The target is a CoA-binding domain-containing protein from Chlorophyta, and the sequence used here may be a single domain of it. Its site is built from several loops and the helices beside them, mixing nonpolar side chains with polar groups and exposed backbone.

Target sequence: MGRGEEMLDKRTWVVVGNHGRNPIVASLVDRLESNGKVVYRVNPYKKSDDFESIRDIPGARDIECLNLVVNPQVGMSVIEDAAMVGINNVFIQPGASNPDLIQLATSKGMEVHEGCVLVELKSKL

The starting design is a 75-residue minibinder with three helices: QEEEKESKKKKKIKKSLKKLLKLLKKKKEGGEEEVEKALSQVTKDFTEAINKDDDDGGIFDPWMEELFKEIAKLL

Computed backbone of the complex, before any changes:
């Protein structure tokens, strides 16, 4: 529980998901922003006006936390991108995790938390 | 065959959404954990349904959006 609380104290987030099709992703962004977070949106499915990759975000190096809301196969390349720009914390939503993904993130030196922002941020605030 | 699989994904999402809504409408005696589990299940079901879909147009329906908007008001 302490690891999730530490991540939720971070201010600058990127939410990676299908922002145009997955209503959970929209709610995650709203929850983070209503709690005062700066939130970037990345949609790797390339069907929206959002950034397609974390690497496209000006200032991506300032992002502290990745909220990961894509299938694990897509998530593998997202973790690679996050590691390249220096994002050190990944908050993996339900349905977005598998052992290979966690192992990749850990091998890149990332702090990994599996949970749900809608559950954990709401319950603390 | 693909229509049947998509319909099963939508039925699964509908069931988990309805369960979450029902739990949120109950005045609850110690039910906070059940709400959290149901919300996590809804999140999992949406994300997994989109999993197979590099170009999937099939999950988004107006009833899902309306139902989740109602749920979001209660969160």
């Amino acid at each position: 529980m302490g690891r999730g609380e530490e991540m939720l104290d971070k201010r600058t987030w990127v939410v990676v998901g299908n922002h145009g099709r997955n209503p959970i992703v929209a709610s995650l962004v709203d929850r983070l922003e209503s709690n005062g977070k700066v939130v970037y949106r990345v949609n790797p499915y390339k069907k929206s006006d959002d950034f397609e990759s974390i690497r496209d975000i000006p200032g991506a190096r300032d992002i502290e936390c990745l909220n990961l809301v894509v299938n694990p196969q897509v998530g593998m390349s997202v973790i690679e991108d996050a590691a390249m720009v220096g994002i050190n914390n990944v908050f993996i939503q339900p349905g977005a995790s598998n052992p290979d993904l966690i192992q990749l993130a850990t091998s890149k030196g990332m702090e990994v938390h599996e949970g749900c922002v809608l559950v954990e941020l709401k319950s603390k605030l | 065959q693909e229509e049947e699989k998509e319909s099963k994904k939508k039925k699964k999402i509908k069931k988990s959404l309805k369960k979450l809504l029902k739990l949120l409408k109950k005045k609850k005696e110690g039910g906070e954990e059940e709400v959290e589990k149901a919300l996590s299940q809804v999140t999992k079901d949406f994300t997994e349904a989109i999993n197979k879909d590099d170009d999937d147009g099939g999950i988004f329906d107006p009833w899902m959006e309306e139902l989740f908007k109602e749920i979001a008001k209660l969160l």

All structures and binding outcomes described here are computed, not measured. Each round makes one or more swaps in the reference, meaning the best design so far, and is judged against it.

At the start, the binder's second helix supplies much of the interface. Its E36 touches target V119, L39 lies against L118 and V119, and T43 sits between I24 and P94. Further along, K44 meets target P94 and G95, F46 covers P23 and I24, and T47 rests on V70 and G95. The following binder loop reaches target R21, N22 and N71, while F68 in the third helix lies against target P23, I24 and S27.

The first round, T43L in the second helix, is computed to be unfavorable. Leucine keeps threonine's contacts with target I24 and P94 and also reaches C116. Other contacts appear, including a salt bridge from binder D56 to target R21, while binder K44 loses target P94. The longer side chain may fit this spot awkwardly, and added contacts alone do not ensure better predicted binding.

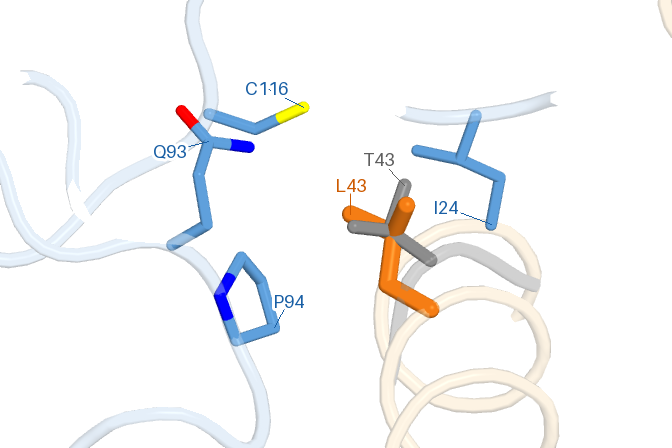
T43L, with the old side chain in gray, the new one in orange, and target I24, Q93, P94 and C116 in blue. The close-ups each come from a single predicted structure, whose polar contacts are dashed; a bond that most other predictions lack is treated as absent in the text.

Round two tries I50R+L74V, and the pair is computed to be unfavorable. In the reference, loop residue I50 leans on target R21 and N22, while L74 in the third helix has no lasting contact. The variant cannot be placed reliably on the target, so there are no new contacts to read. Repulsion between the new arginine and target R21 is plausible, but either swap could be responsible.

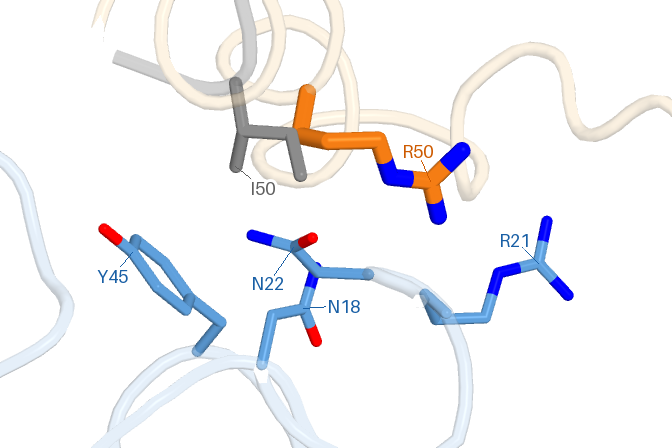
I50R beside target N18, R21, N22 and Y45.

In round three, I50F+L75I is computed to be favorable and becomes the reference. F50 retains the contacts with target R21 and N22, adds P23, and makes a backbone hydrogen bond to N18. At the binder's tail, where L75 only grazes target R31, I75 forms a backbone hydrogen bond to it. Binder V42 and D54 also gain contacts, although N51 loses its bond to target N71 and F68 leaves target S27. A broad ring may settle well against this target loop, but the credit cannot be divided between the swaps.

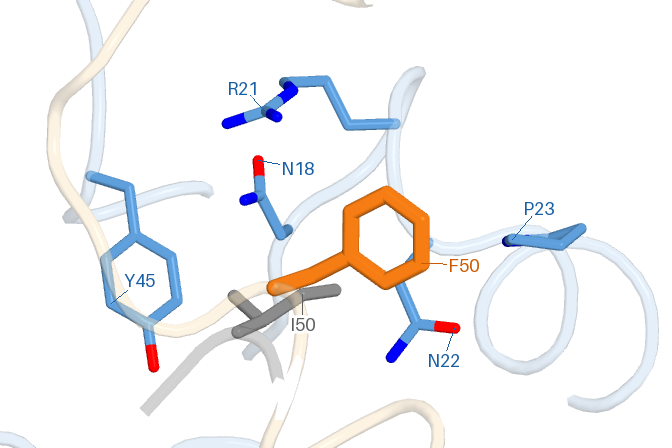
I50F with target N18, R21, N22, P23 and Y45.

F50H, in round four, is computed to be unfavorable. Histidine hydrogen bonds to target N18 and touches N22, but gives up phenylalanine's packing against R21 and P23. The backbone bond from binder D54 to target R21 also disappears. These losses may explain the result, with the smaller, more polar ring seating the loop differently.

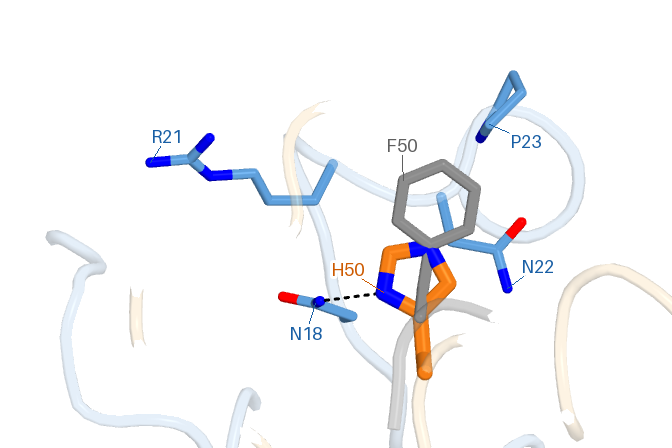
F50H next to target N18, R21, N22 and P23.

Round five makes F46K in the second helix, a swap computed to be strongly unfavorable. Lysine touches the same target residues as phenylalanine, N22, P23 and I24, but brings a flexible chain and a charge to a largely nonpolar patch. Losing the flat ring and partly shielding that charge from water are likely costs. Nearby contacts rearrange too: binder T47 gains target G95 and A96, while F50 gains target Y45 but loses P23 and its bond to N18.

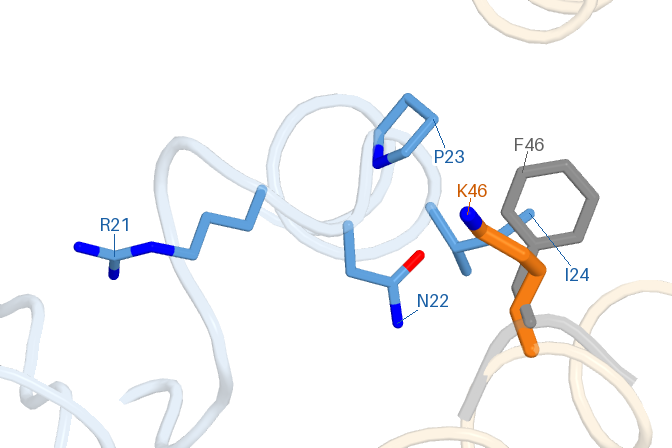
F46K against target R21, N22, P23 and I24.

For round six the swap is T43V, which is computed to be favorable and is carried forward. Valine has nearly the shape of threonine, with a methyl in place of the hydroxyl, and it sits between the same target residues, I24 and P94. One turn along the helix, binder T47 gains a hydrogen bond to the backbone of target P94 and packing against G95. Taken with the leucine result, this suggests a preference for a side chain that is both nonpolar and compact.

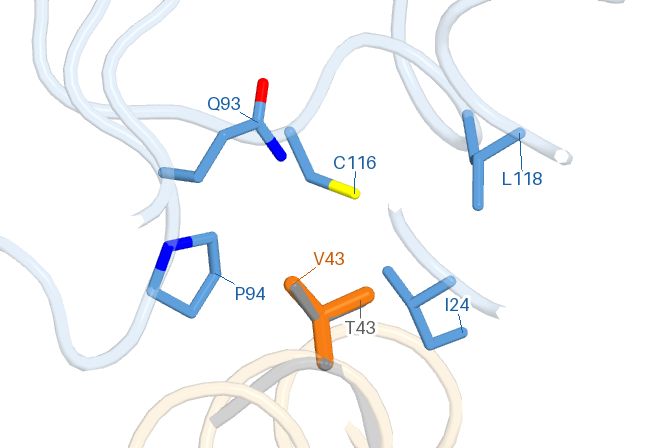
T43V among target I24, Q93, P94, C116 and L118.

Round seven moves to the third helix with F68W. It is computed to be favorable, and joins the reference. Phenylalanine here touches target P23 and I24. Tryptophan keeps both, extends to S27 and L118, and hydrogen bonds to S27. Its larger ring system carries an NH donor, which probably suits a nonpolar surface with a serine at its edge.

Contacts also shift elsewhere. Binder T47 gains target A96, and binder V42 leaves target I24. F50 now packs against target N18 and Y45, giving up P23 and its backbone bond to N18.

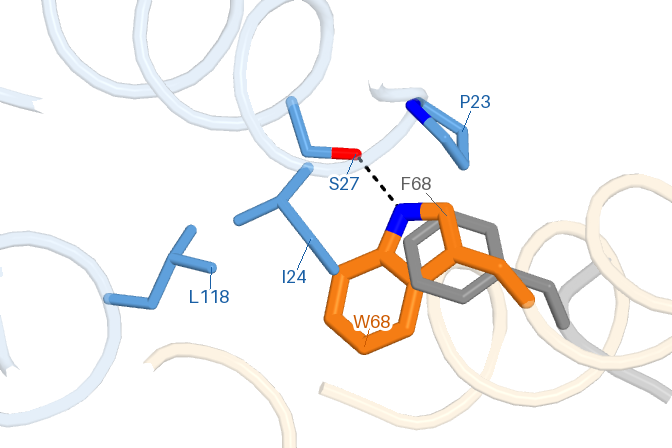
F68W alongside target P23, I24, S27 and L118.

D55G, the swap in round eight, is computed to be neutral, so the reference stays. Neither aspartate nor glycine at this binder loop position holds a contact with the target. Removing a charge and allowing more backbone freedom appears to matter little here.

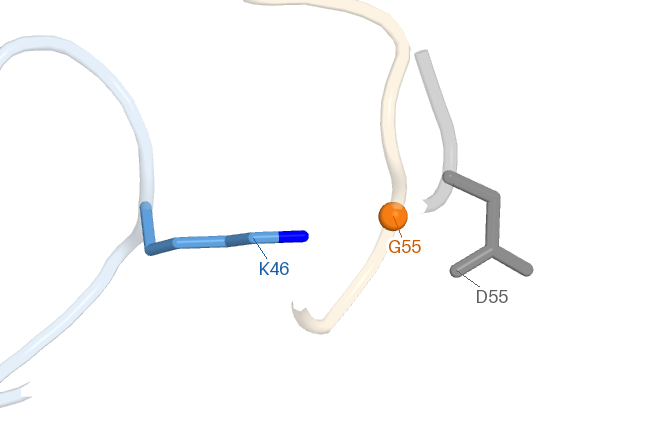
D55G with the target's K46.

In round nine, G31R is computed to make essentially no difference and is not kept. This binder position lies in the loop between the first two helices, away from the target. Even the long arginine side chain finds no steady partner there.

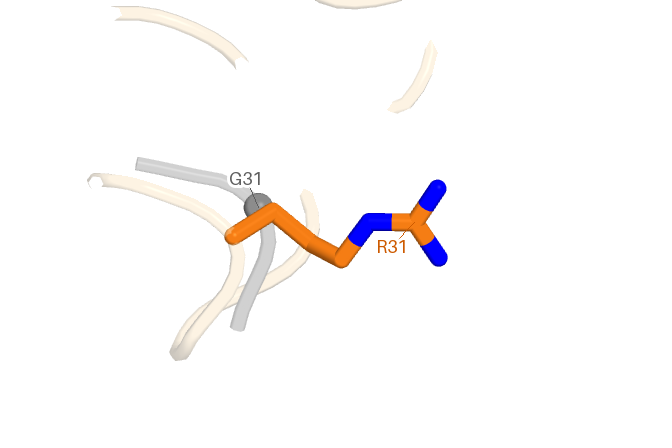
G31R in the binder, with no target residue near enough to draw.

Round ten tests K8R in the first helix, and the computed effect is neutral. One positive side chain replaces another, and neither engages the target. The reference keeps its lysine.

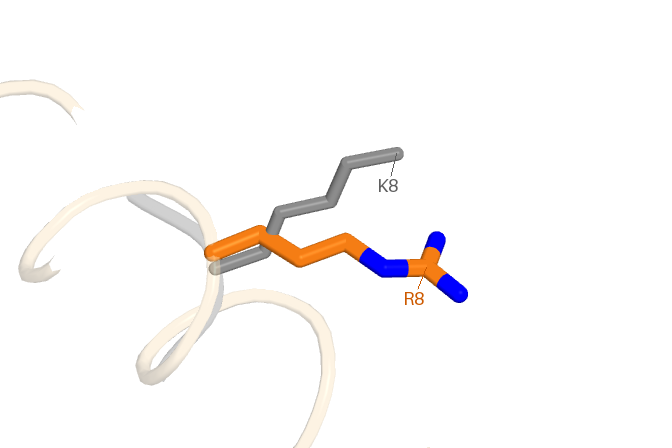
K8R in the binder, with no target residue within drawing range.

The pair E36F+F50L, in round eleven, is computed to be unfavorable. At position 36, phenylalanine touches target V119 just as glutamate does. The reference's F50 lies against target N18, R21, N22 and Y45 and makes backbone hydrogen bonds to Y45 and N71, whereas leucine retains only N22. New contacts from binder S40 to target P94 and from I75 to target L118 evidently do not compensate. The loosened loop is a possible cause, but a cost from E36F cannot be excluded.

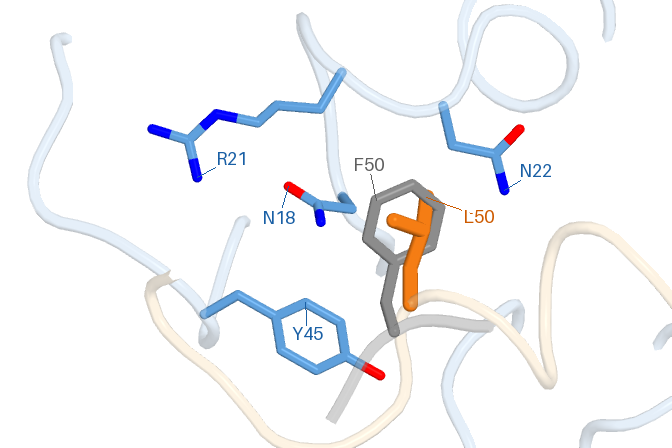
F50L near target N18, R21, N22 and Y45.

Round twelve introduces T47W, computed to be strongly unfavorable. Threonine fits against target V70, G95 and A96 and hydrogen bonds to the backbone of P94. Tryptophan still touches V70 and G95, but loses A96 and the bond. Binder F50 also loses its packing on target N18 and Y45 and its backbone bond to N71. The helix runs close to target backbone here, so a bulky ring probably lacks room and disturbs the neighbouring binder loop.

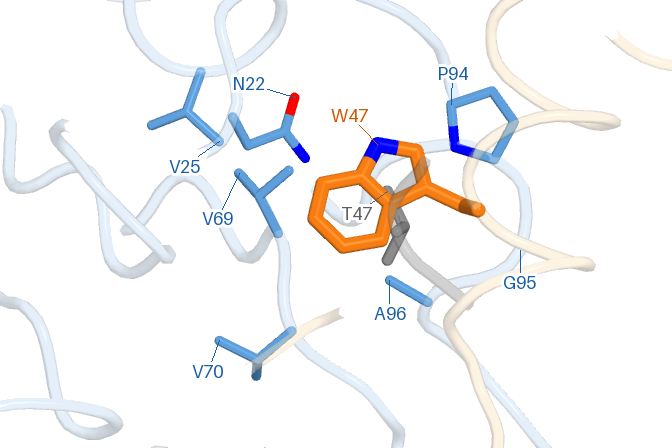
T47W amid target N22, V25, V69, V70, P94, G95 and A96.

With F50S, round thirteen is computed to be about neutral, and phenylalanine stays in the reference. Serine replaces the ring's packing and the backbone bonds with a hydrogen bond to target N18. Meanwhile binder D54 gains a backbone bond to target R21, and I75 reaches target L118. These gains may offset the losses. An aromatic ring is therefore not essential at position 50, and the contacts do not explain why serine is tolerated while histidine, tested on an earlier reference, is not.

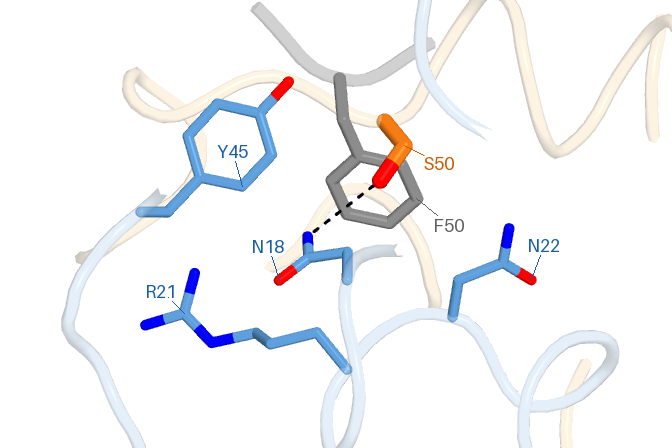
F50S facing target N18, R21, N22 and Y45.

Round fourteen shortens the binder's terminal side chain with I75V, which is computed to leave binding about unchanged and is not adopted. Both residues make a backbone hydrogen bond to target R31. A bond through the main chain need not depend on the side chain, which may be why the missing carbon matters so little.

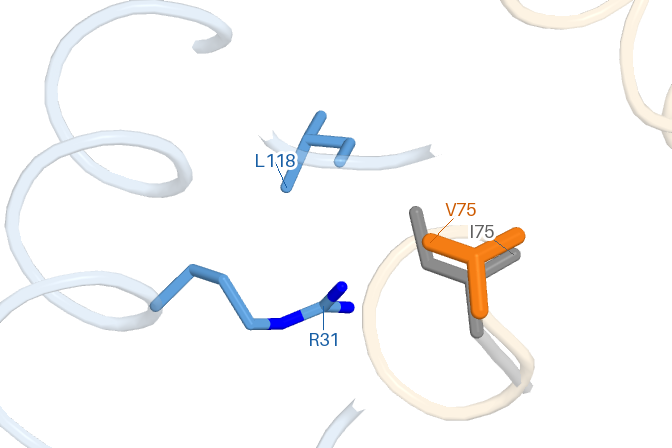
I75V beside target R31 and L118.

V43L+F50N is computed to be unfavorable in round fifteen. Leucine again adds target C116 to I24 and P94, while binder L39 loses target L118 and T47 loses its bond to the P94 backbone. Asparagine at 50 preserves much of the loop's arrangement and hydrogen bonds to target N18, though it no longer touches R21 or N22. The first round makes leucine a reasonable suspect, but this pair does not isolate it.

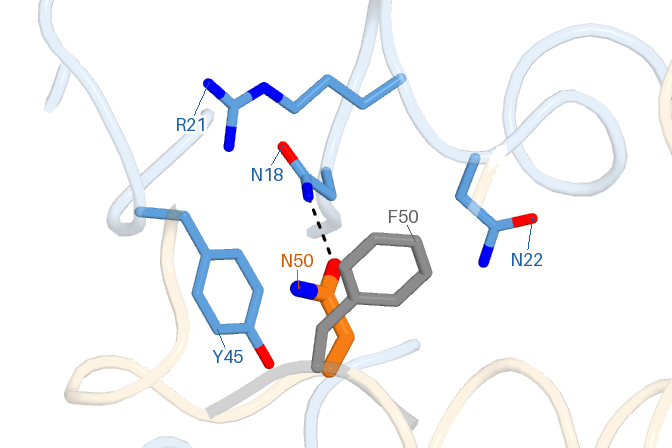
F50N with target N18, R21, N22 and Y45.

Round sixteen places E36I+L39P in the second helix, and the result is computed to be strongly unfavorable. In the reference, E36 touches target V119 and L39 covers L118 and V119, but neither replacement holds a contact. The binder shifts on the target, and despite some new contacts, its V43, K44 and F46 lose target I24, G95 and N22, respectively. Proline lacks the backbone NH needed for helical hydrogen bonding, so a distorted helix is a likely cause, although E36I may contribute.

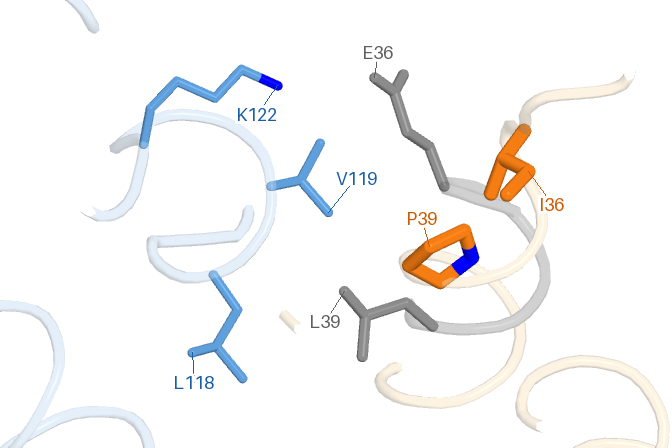
E36I+L39P near target L118, V119 and K122.

The best design overall is the reference established in round seven, carrying T43V+I50F+F68W+L75I. It is computed to be far more favorable than the start, and its interface is predicted with confidence.

Final sequence: QEEEKESKKKKKIKKSLKKLLKLLKKKKEGGEEEVEKALSQVVKDFTEAFNKDDDDGGIFDPWMEELWKEIAKLI

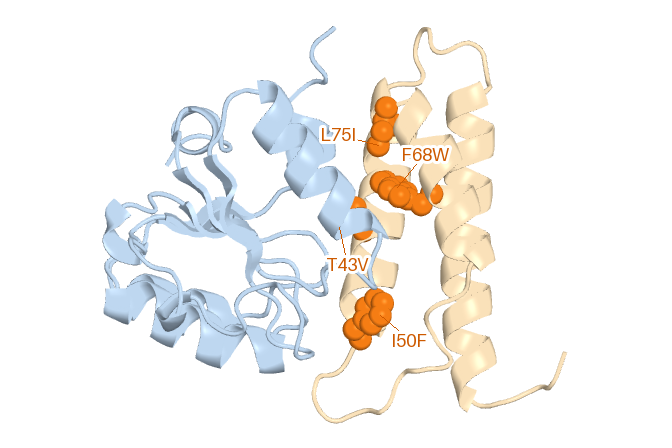
The whole final complex, with the target in pale blue, the binder in pale orange, and side chains that differ from the start as orange spheres.

Against this target, the predictions favor an intact second helix with side chains sized to each spot. Binder L39 covers target L118 and V119, a compact nonpolar valine at 43 fits between target I24 and P94, and aromatic F46 lies over target N22, P23 and I24. At 47 they favor threonine, small enough to approach target G95 and A96 and able to bond to the P94 backbone. Extra bulk is favored at binder position 68, where tryptophan spans target P23, I24 and L118 and bonds to S27.

The binder loop is less clear-cut. F50 makes broad contact around target N18, R21, N22 and Y45, with binder D56 and F60 also holding R21, yet serine at 50 is predicted to do about as well. The swaps tried at binder positions 8, 31 and 55, and valine at 75, change little. The predictions argue against leucine at 43, histidine at 50, and especially lysine at 46 or tryptophan at 47. On the weaker evidence of paired swaps, they also discourage arginine or leucine at 50 and proline within the interface helix.